Side-chain replacements in a minibinder for an Oscillospiraceae protein

The binder covers a surface built from strands, adjoining loops and part of a helix, where charged groups lie among aromatic side chains. The target is a large polyvalent protein associated domain-containing protein from Oscillospiraceae, and the sequence used may represent one domain of it.

Target sequence: MNGSMNTKIHYLYRDADNYKVHNSCVIKGVLTPEQINVILSCCDAGEYFIPNQVGLPERKFEKIDPQVDHCWFELTRDDFEYTDQPANVPVTAQQLTDHFIAAKDSWNDCEFFEQSDQNITDLHIKM

Starting binder, 63 residues: MPREDYKDLRKKLKKLAEKNPELAESLEAFLDESGRTAEAREQAKKRSTHYEEMERILEAVEQ

Here is the predicted structure of the unmutated complex.
């Protein structure tokens, strides 16, 4: 470990028709293997996350198609690499880990749903 | 709405490939389809059927 190293994180947006947009960013500091294990364990089904909810940028398709688009991005163990490139997002390794822990079991995909469908709020939910 | 289902479909197909080595190569190629780039979606003239094909494969195996 040295103080000049950062972590480059790759993540994938895949629509329901398997079209892909590759994402990457560089966070400040080194994610340890234990932190990476924690992060992946916090992902939905061990693989899916919402970058904006953990402080990371999102790149998707410019035109949203409600039939195939969604809010989920993919992350795997092979997507982390160490680099001496300067950080380009305002998130440290510890902050990112804490953000994933906070998001575990509380990922919010309702916001995308409302953006892609109209009138869902017009339905009266029976109780 | 169908976004939630796509994750489950991919997971089920990955499990199918693990359990059926004779199908693994073709299922993995289908699941990957590296030619489906961002540029390819922008150039597509009609909606792809990849999601529906995942459903058809799983339905056929369940019989």
């Amino acid at each position: 470990m040295n103080g000049s190293m950062n972590t480059k994180i790759h993540y994938l947006y895949r629509d329901a028709d398997n079209y892909k947009v590759h994402n990457s960013c560089v966070i400040k500091g080194v994610l340890t293997p234990e932190q990476i294990n924690v992060i992946l364990s916090c992902c939905d089904a061990g693989e899916y996350f919402i970058p904006n909810q953990v402080g990371l940028p999102e790149r998707k398709f410019e035109k949203i198609d409600p039939q195939v688009d969604h809010c989920w991005f993919e992350l795997t163990r092979d997507d982390f690499e160490y680099t001496d490139q300067p950080a380009n997002v305002p998130v440290t390794a510890q902050q990112l880990t804490d953000h994933f822990i906070a998001a575990k079991d509380s990922w919010n995909d309702c916001e995308f749903f409302e953006q892609s469908d109209q009138n869902i709020t017009d339905l009266h939910i029976k109780m | 709405m169908p976004r939630e289902d796509y994750k489950d479909l991919r997971k089920k197909l990955k499990k199918l490939a693990e359990k059926n080595p004779e199908l693994a190569e073709s299922l993995e190629a289908f699941l990957d389809e590296s030619g489906r780039t961002a540029e390819a979606r922008e150039q597509a003239k009609k909606r792809s059927t990849h999601y529906e094909e995942m459903e058809r494969i799983l339905e056929a195996v369940e019989q």

All structures here are predictions, and each binding outcome is calculated from the predicted interface rather than measured. Every design is compared with the parent sequence, meaning the best sequence found up to that point. Replacements are always in the binder.

The first design changes Lys46 to His, and the calculation favors it. Neither side chain at this loop position makes a steady contact with the target. Elsewhere, binder Arg3 gains a backbone hydrogen bond with target Gln67 and binder His50 gains a hydrogen bond to target Asn18, while binder Arg47 loses its salt bridge to target Asp65 and its contact with Val68. The benefit may be indirect, perhaps through the shape of the loop. His46 is kept in the parent sequence.

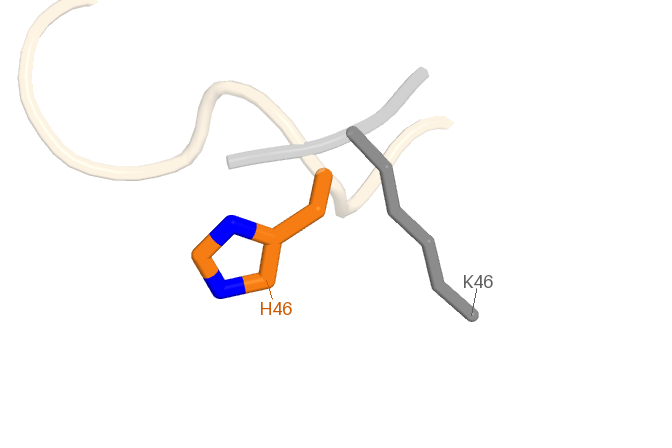
Lys46 to His, with the old side chain in gray and the new one in orange; target residues, blue in these close-ups, are too distant to be drawn here. Only one of the repeated predictions is pictured each time, with dashes for its possible hydrogen bonds; the text goes by what most predictions agree on, which may be fewer bonds.

Changing Arg3 to Tyr in the first helix has a strongly negative predicted effect. Arginine hydrogen-bonds to the backbone of target Pro66 and Gln67 and lies against Gln67, Val68 and Phe113. Tyrosine settles instead on target Tyr48, His70 and Trp72, and binder Tyr6 loses both its packing and its hydrogen bond with His70. The new ring appears to compete with Tyr6 while abandoning the site that the long, flexible arginine reaches. Arg3 stays.

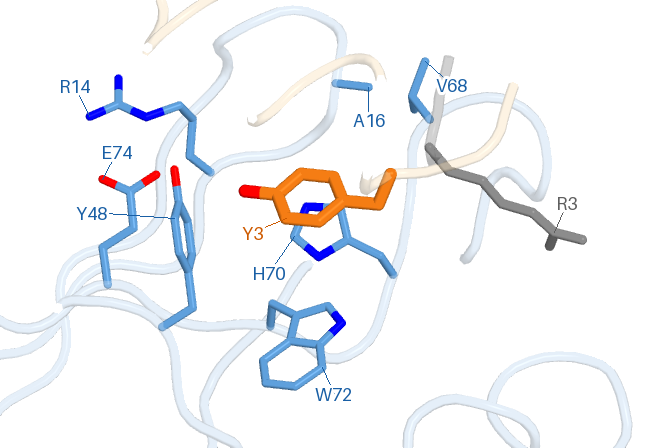
Arg3 to Tyr, shown with target residues including Tyr48, Val68, His70 and Trp72.

The design with Tyr6 to Gln scores far below the parent sequence. In the first helix, Tyr6 rests against target Ala16 and His70 and hydrogen-bonds to the latter. With glutamine, the model cannot place the binder reliably. Glutamine can form hydrogen bonds but has no broad, flat face, which suggests that the packing of the ring matters. The replacement is dropped.

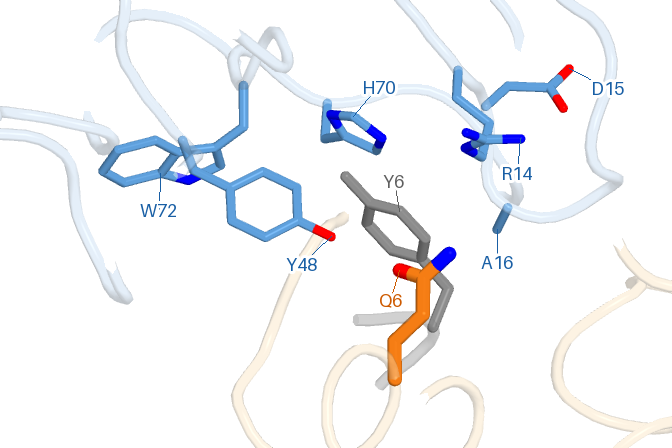
Tyr6 to Gln, with nearby target residues including Ala16, Tyr48 and His70.

Met1 to Asn, Glu33 to Asp and Val61 to Leu together make a design that is more likely to bind, by the model. The N-terminal residue gives up its contact with target Gln67, loop residue 33 keeps its backbone hydrogen bond to target Lys20, and residue 61 in the fourth helix has no steady target contact in either form. Binder Arg36 gains a salt bridge to target Asp17 and a hydrogen bond to Tyr19, and binder Arg47 regains target Asp65. In exchange, binder Lys7 loses its salt bridge to target Asp44, and binder Asp32 loses a backbone hydrogen bond to target Asn18. No single replacement can be credited, and all three enter the parent sequence.

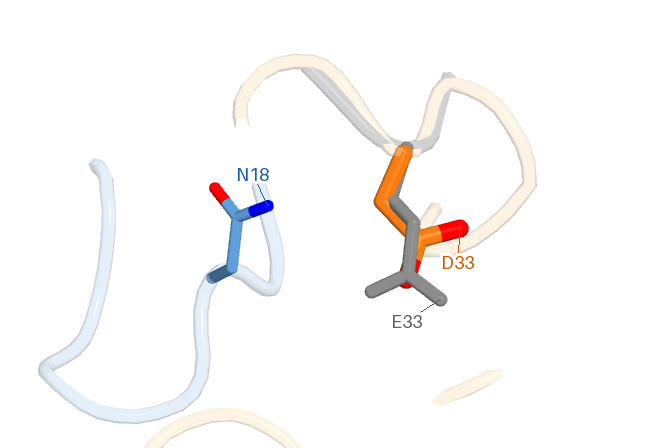
Glu33 to Asp, shown with target Asn18.

The combination of Arg3 to Tyr, Asp5 to Gly and Tyr51 to Phe is strongly disfavored by the calculation. Tyr3 again leaves target Pro66, Val68 and Phe113 for Tyr48 and His70, and binder Tyr6 again loses His70. Residue 5 makes no steady target contact, although glycine could weaken its helix. In the fourth helix, residue 51 loses its backbone hydrogen bond to target Asp17. The earlier result with Tyr3 alone makes it a plausible cause, and none of the replacements is kept.

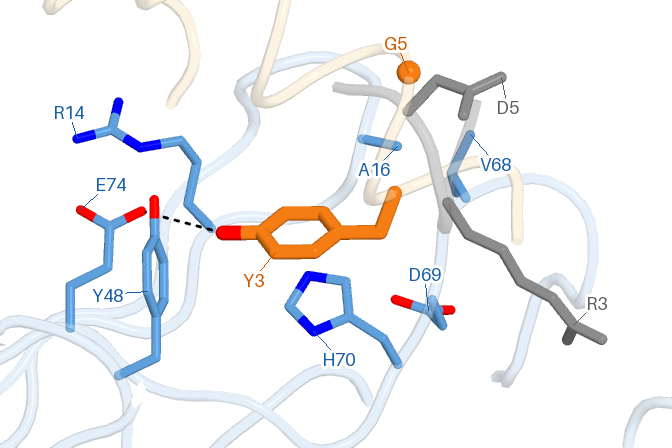
Arg3 to Tyr and Asp5 to Gly, with target residues including Tyr48, Val68 and His70.

With Arg36 to Leu, Tyr51 to Phe and Glu55 to Gln, the predicted effect is about neutral. Leu36 cannot make the arginine's salt bridge to target Asp17 or its hydrogen bonds to Asp17 and Tyr19, but it still packs against Asn18 and Tyr19 and pairs with the backbone of Lys20. Phe51 only grazes target Ala16 and Asp17, and residue 55 remains without a steady contact. Binder Arg47 switches from target Asp65 to Asp17, possibly compensating for the lost charge. A positive charge at loop position 36 thus seems dispensable in this setting. The parent sequence is unchanged.

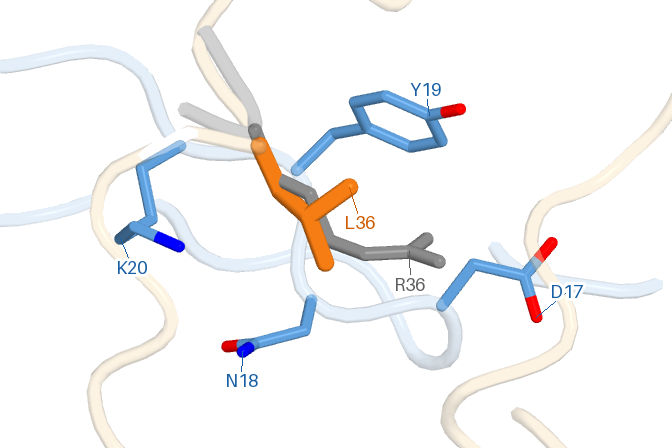
Arg36 to Leu, beside target Asp17, Asn18, Tyr19 and Lys20.

Replacing Phe30 with His, Arg36 with His and Ala44 with Phe is computed to be very unfavorable. No dependable complex is predicted. In the parent sequence, Phe30 in the second helix only brushes target Asn18, and Ala44 in a loop only brushes Tyr19. Histidine may fit position 36 less well than arginine or leucine, but the other replacements could equally disturb the binder's fold or crowd the interface. The design is set aside.

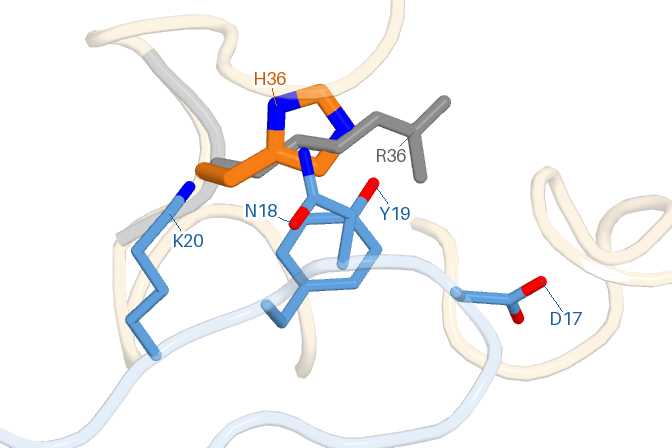
Arg36 to His, with the target segment from Asp17 to Lys20.

Arg3 to Tyr, now made alone in the updated parent sequence, scores far below it. The ring moves onto target Tyr48, His70 and Trp72, the arginine's contacts with Pro66, Val68 and Phe113 disappear, and binder Tyr6 is once more parted from His70. A restored salt bridge between binder Lys7 and target Asp44 does not make up the difference. The recurrence supports the idea that the two tyrosines compete, and Arg3 is retained.

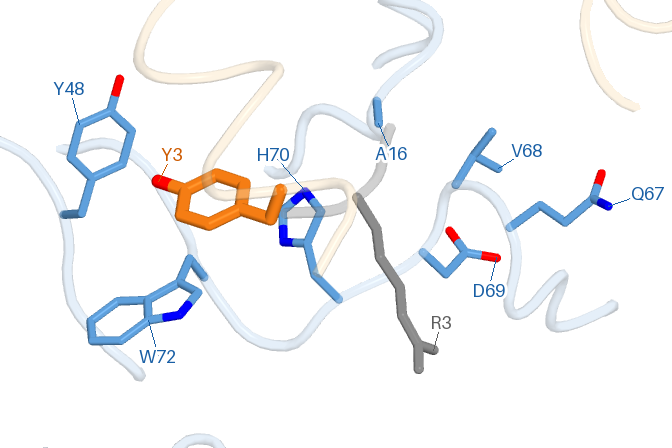
Arg3 to Tyr, with target residues including Tyr48, Gln67, Val68, His70 and Trp72.

A design carrying Tyr51 to Arg, Glu53 to Arg and Arg56 to Glu in the fourth helix is much less likely to bind, by the model. Arg51 loses the backbone hydrogen bond to target Asp17 and forms no salt bridge with it. Residues 53 and 56 have no steady target contacts before or after. Farther away, binder Arg3 shifts from target Pro66, Val68 and Phe113 to Trp72. Rearranging these charges may alter how the helices sit together, though the contacts do not establish a cause. These replacements are discarded.

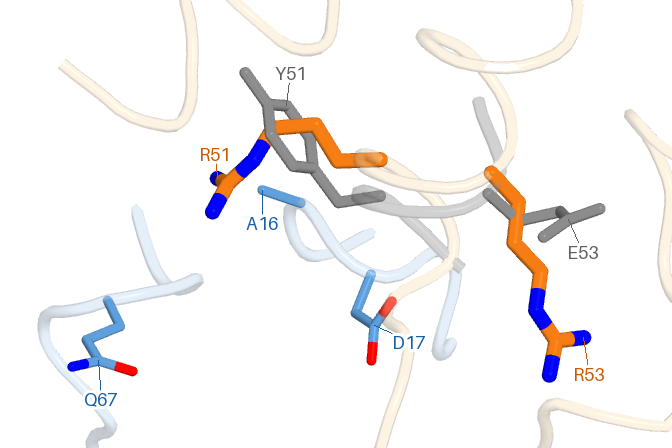
Tyr51 to Arg and Glu53 to Arg, shown with target Ala16, Asp17 and Gln67.

The predicted effect of Arg3 to Lys, Arg41 to Leu and Arg47 to Phe is strongly negative, and the binder's placement becomes uncertain. In the parent sequence, Arg41 in the third helix forms salt bridges with target Asp15 and Asp69, packs against Tyr19 and Phe61, and hydrogen-bonds to the backbone of Lys63. Leucine can supply none of those polar interactions. Phe47 likewise cannot pair with target Asp65, and Lys3 has less reach than arginine. The losses cannot be separated, and all three arginines remain.

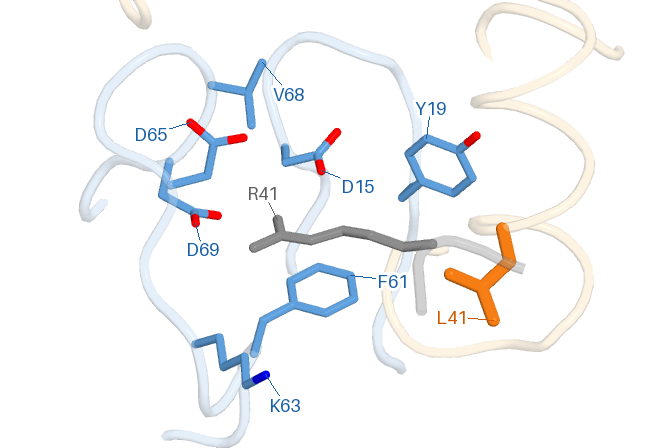
Arg41 to Leu, laid onto the parent sequence's pose, with target residues including Asp15, Tyr19, Phe61 and Asp69.

Arg36 to Phe, Arg41 to Lys and Arg47 to Leu also score far below the parent sequence, with no reliable binding geometry. Lysine preserves the charge at position 41 but lacks the flat guanidinium group that can donate hydrogen bonds in several directions. That may matter between target Asp15 and Asp69. However, the salt bridges from binder positions 36 and 47 are removed at the same time, so lysine is not tested in isolation. Nothing is carried forward.

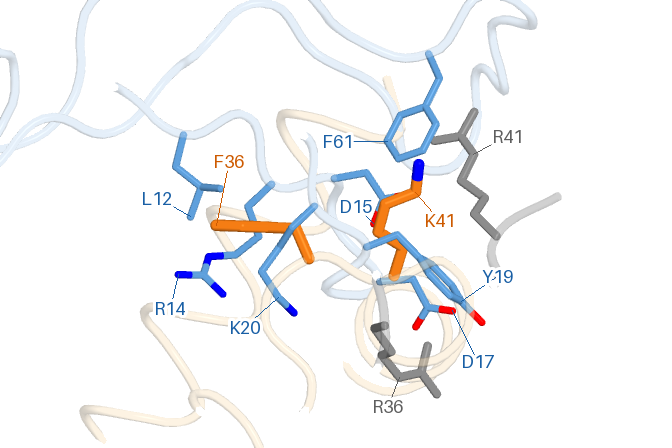
Arg36 to Phe and Arg41 to Lys, laid onto the parent sequence's pose, with target residues including Asp15, Asp17, Tyr19 and Phe61.

The calculation strongly disfavors Tyr6 to Ile, Arg10 to Leu and Ser48 to Lys. Ile6 still contacts target Ala16 but not His70. In the first helix, Leu10 removes the close approach of like charges between binder Arg10 and target Arg14, but also most of their packing. Loop residue 48 loses its backbone hydrogen bond to target Asp17, and binder Leu31 and Asp32 lose theirs to target Asn18 and Lys20. Any relief of repulsion seems to be outweighed, and the parent sequence stands.

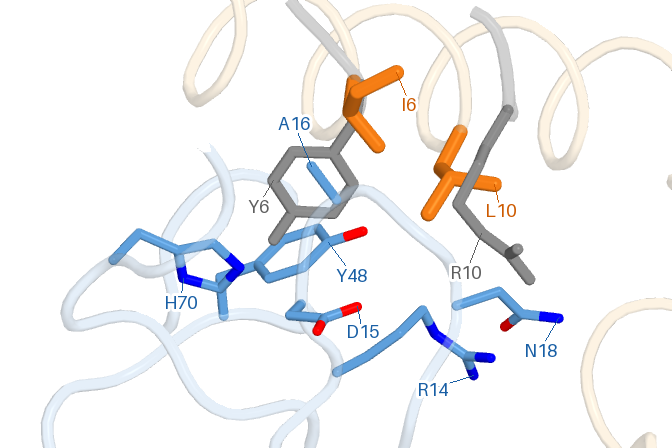
Tyr6 to Ile and Arg10 to Leu, with target residues including Arg14, Ala16 and His70.

Tyr51 to Phe alone scores about level with the parent sequence. The hydrogen bond to target Asp17 uses the backbone of residue 51 and survives removal of the hydroxyl. That hydroxyl appears to contribute little, so this replacement is unlikely to explain the earlier loss alongside Tyr3 and Gly5. With no clear gain, Tyr51 stays.

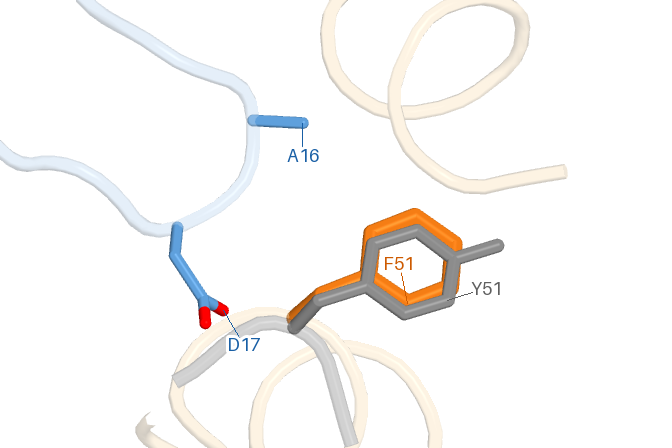
Tyr51 to Phe, next to target Ala16 and Asp17.

For Tyr6 to Phe, the calculation shows essentially no preference. Phenylalanine gives up the hydrogen bond to target His70 but keeps the packing against Ala16 and His70. Taken with the glutamine result and the isoleucine-containing design, this suggests that the aromatic ring matters more than its hydroxyl. The parent sequence keeps tyrosine.

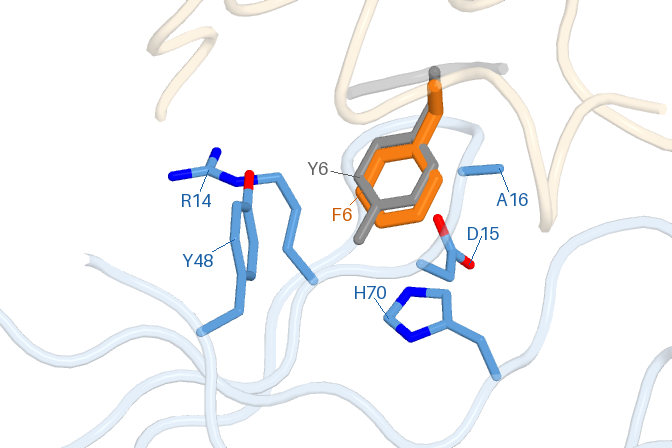
Tyr6 to Phe, with target residues including Ala16, Tyr48 and His70.

Combining Arg10 to Trp, Lys14 to Arg and Ala38 to Glu is computed to be highly unfavorable. Trp10 leaves target Arg14 and only skims Tyr48. Binder Arg14, in the first helix, gains a salt bridge to target Glu47 and a hydrogen bond to Tyr48. Glu38, in the third helix, pairs with target Arg59 and packs against Val21 and Phe61, but loses the alanine's backbone hydrogen bond with Lys20. Binder Leu31 and Asp32 also lose their backbone hydrogen bonds, and Tyr6 its hydrogen bond to target His70. The new salt bridges apparently come at the expense of the close backbone fit, and the design is not adopted.

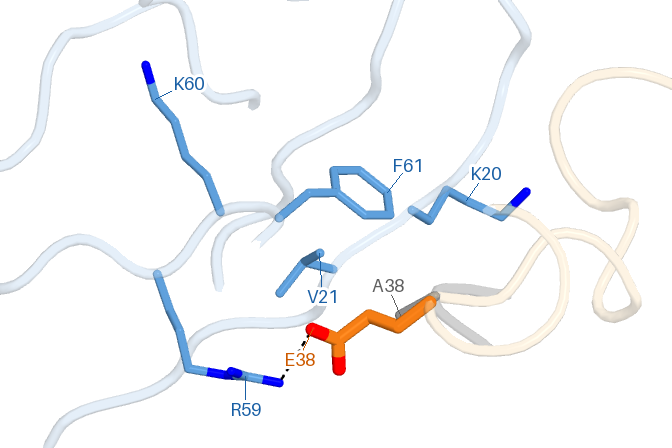
Ala38 to Glu, with target residues including Lys20, Val21, Arg59 and Phe61.

With Lys7 to Trp, Arg10 to His and Leu31 to Ile, the binder is much less likely to bind, by the model, and has no well-defined position. In the parent sequence, Lys7 in the first helix lies against target Tyr48 and Trp72, Arg10 lies against target Arg14, and the backbone of Leu31 in the second helix bonds to target Asn18. Tryptophan may be too bulky, or branched isoleucine may distort the helix, but the cause is unresolved. All three replacements are dropped.

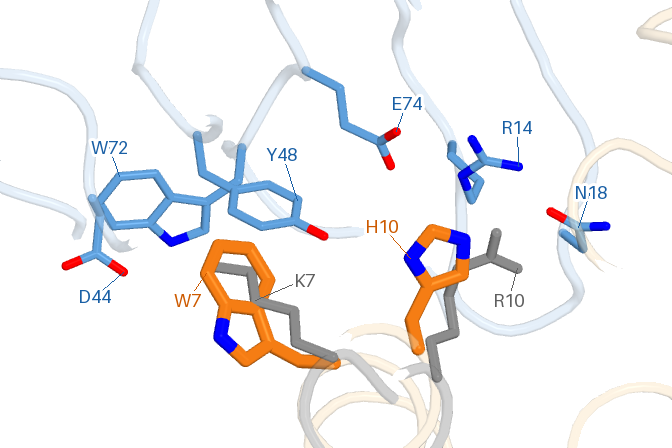
Lys7 to Trp and Arg10 to His, with target residues including Arg14, Tyr48 and Trp72.

Ser48 to Asn has a negligible predicted effect. Both residues hydrogen-bond to target Asp17 through the backbone, which probably explains why either small polar side chain serves in this loop. Ser48 is retained.

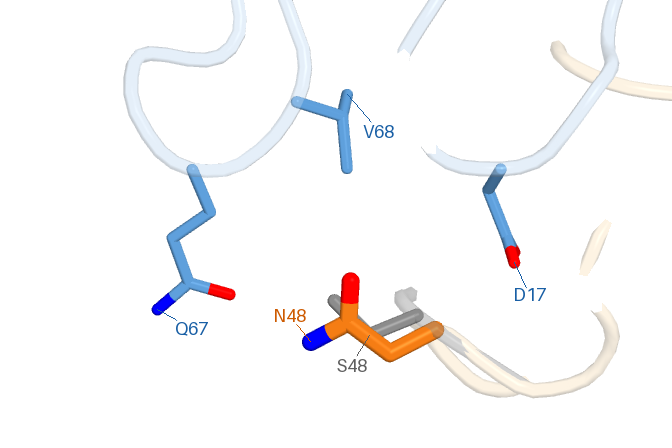
Ser48 to Asn, shown with target Asp17, Gln67 and Val68.

Lys7 to Gly, Ala40 to Glu and Arg41 to Ser are strongly disfavored by the calculation, and no trustworthy complex emerges. Glycine removes the side chain that lies on target Tyr48 and Trp72. Glutamate adds bulk and charge where Ala40, in the third helix, rests on target Tyr19. Serine is too short to replace the arginine's links to target Asp15 and Asp69. Any of these could contribute, and none is kept.

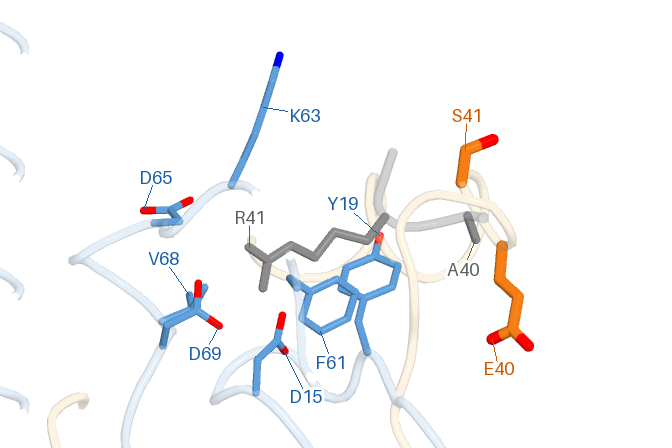
Arg41 to Ser and Ala40 to Glu, laid onto the parent sequence's pose, with target residues including Asp15, Tyr19, Phe61 and Asp69.

The best design overall carries Met1 to Asn, Glu33 to Asp, Lys46 to His and Val61 to Leu. It scores far above the starting binder, and its interface is predicted with confidence. None of the four new side chains makes a steady target contact, so their benefit is probably indirect.

Final binder sequence: NPREDYKDLRKKLKKLAEKNPELAESLEAFLDDSGRTAEAREQAKHRSTHYEEMERILEALEQ

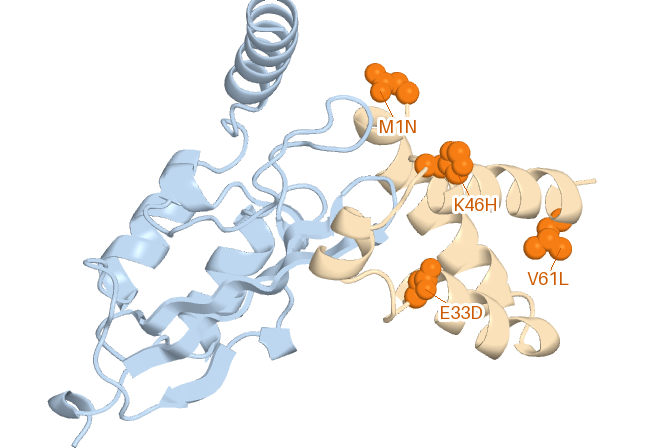
The whole final complex, with the target in pale blue, the binder in pale orange and the side chains that differ from the start as orange spheres.

The predictions favor a binder whose backbone fits closely against the target segment from Asp17 to Lys20. Binder residues 31 to 33, 36 and 38 make backbone hydrogen bonds to Asn18 or Lys20, and residues 48 to 51 make them to Asp17. Some side chains here can vary, with Asn48, Phe51 and, in combination, Leu36 scoring about level. Small alanines at positions 38 and 40 accommodate target Phe61 and Tyr19.

Among side chains, the clearest predicted preferences are for arginine over tyrosine at position 3, reaching target Pro66, Val68 and Phe113, and for tyrosine or phenylalanine at position 6, against target Ala16 and His70. The calculations also favor keeping Arg41 between target Asp15 and Asp69, Lys7 on target Tyr48 and Trp72, Arg47 near the acidic loops, and Arg10 despite the like charge of target Arg14, although these were only replaced in combinations. They argue against a competing ring at position 3, loss of the ring at position 6, removal of several interface arginines at once, and new salt bridges bought at the cost of backbone hydrogen bonds.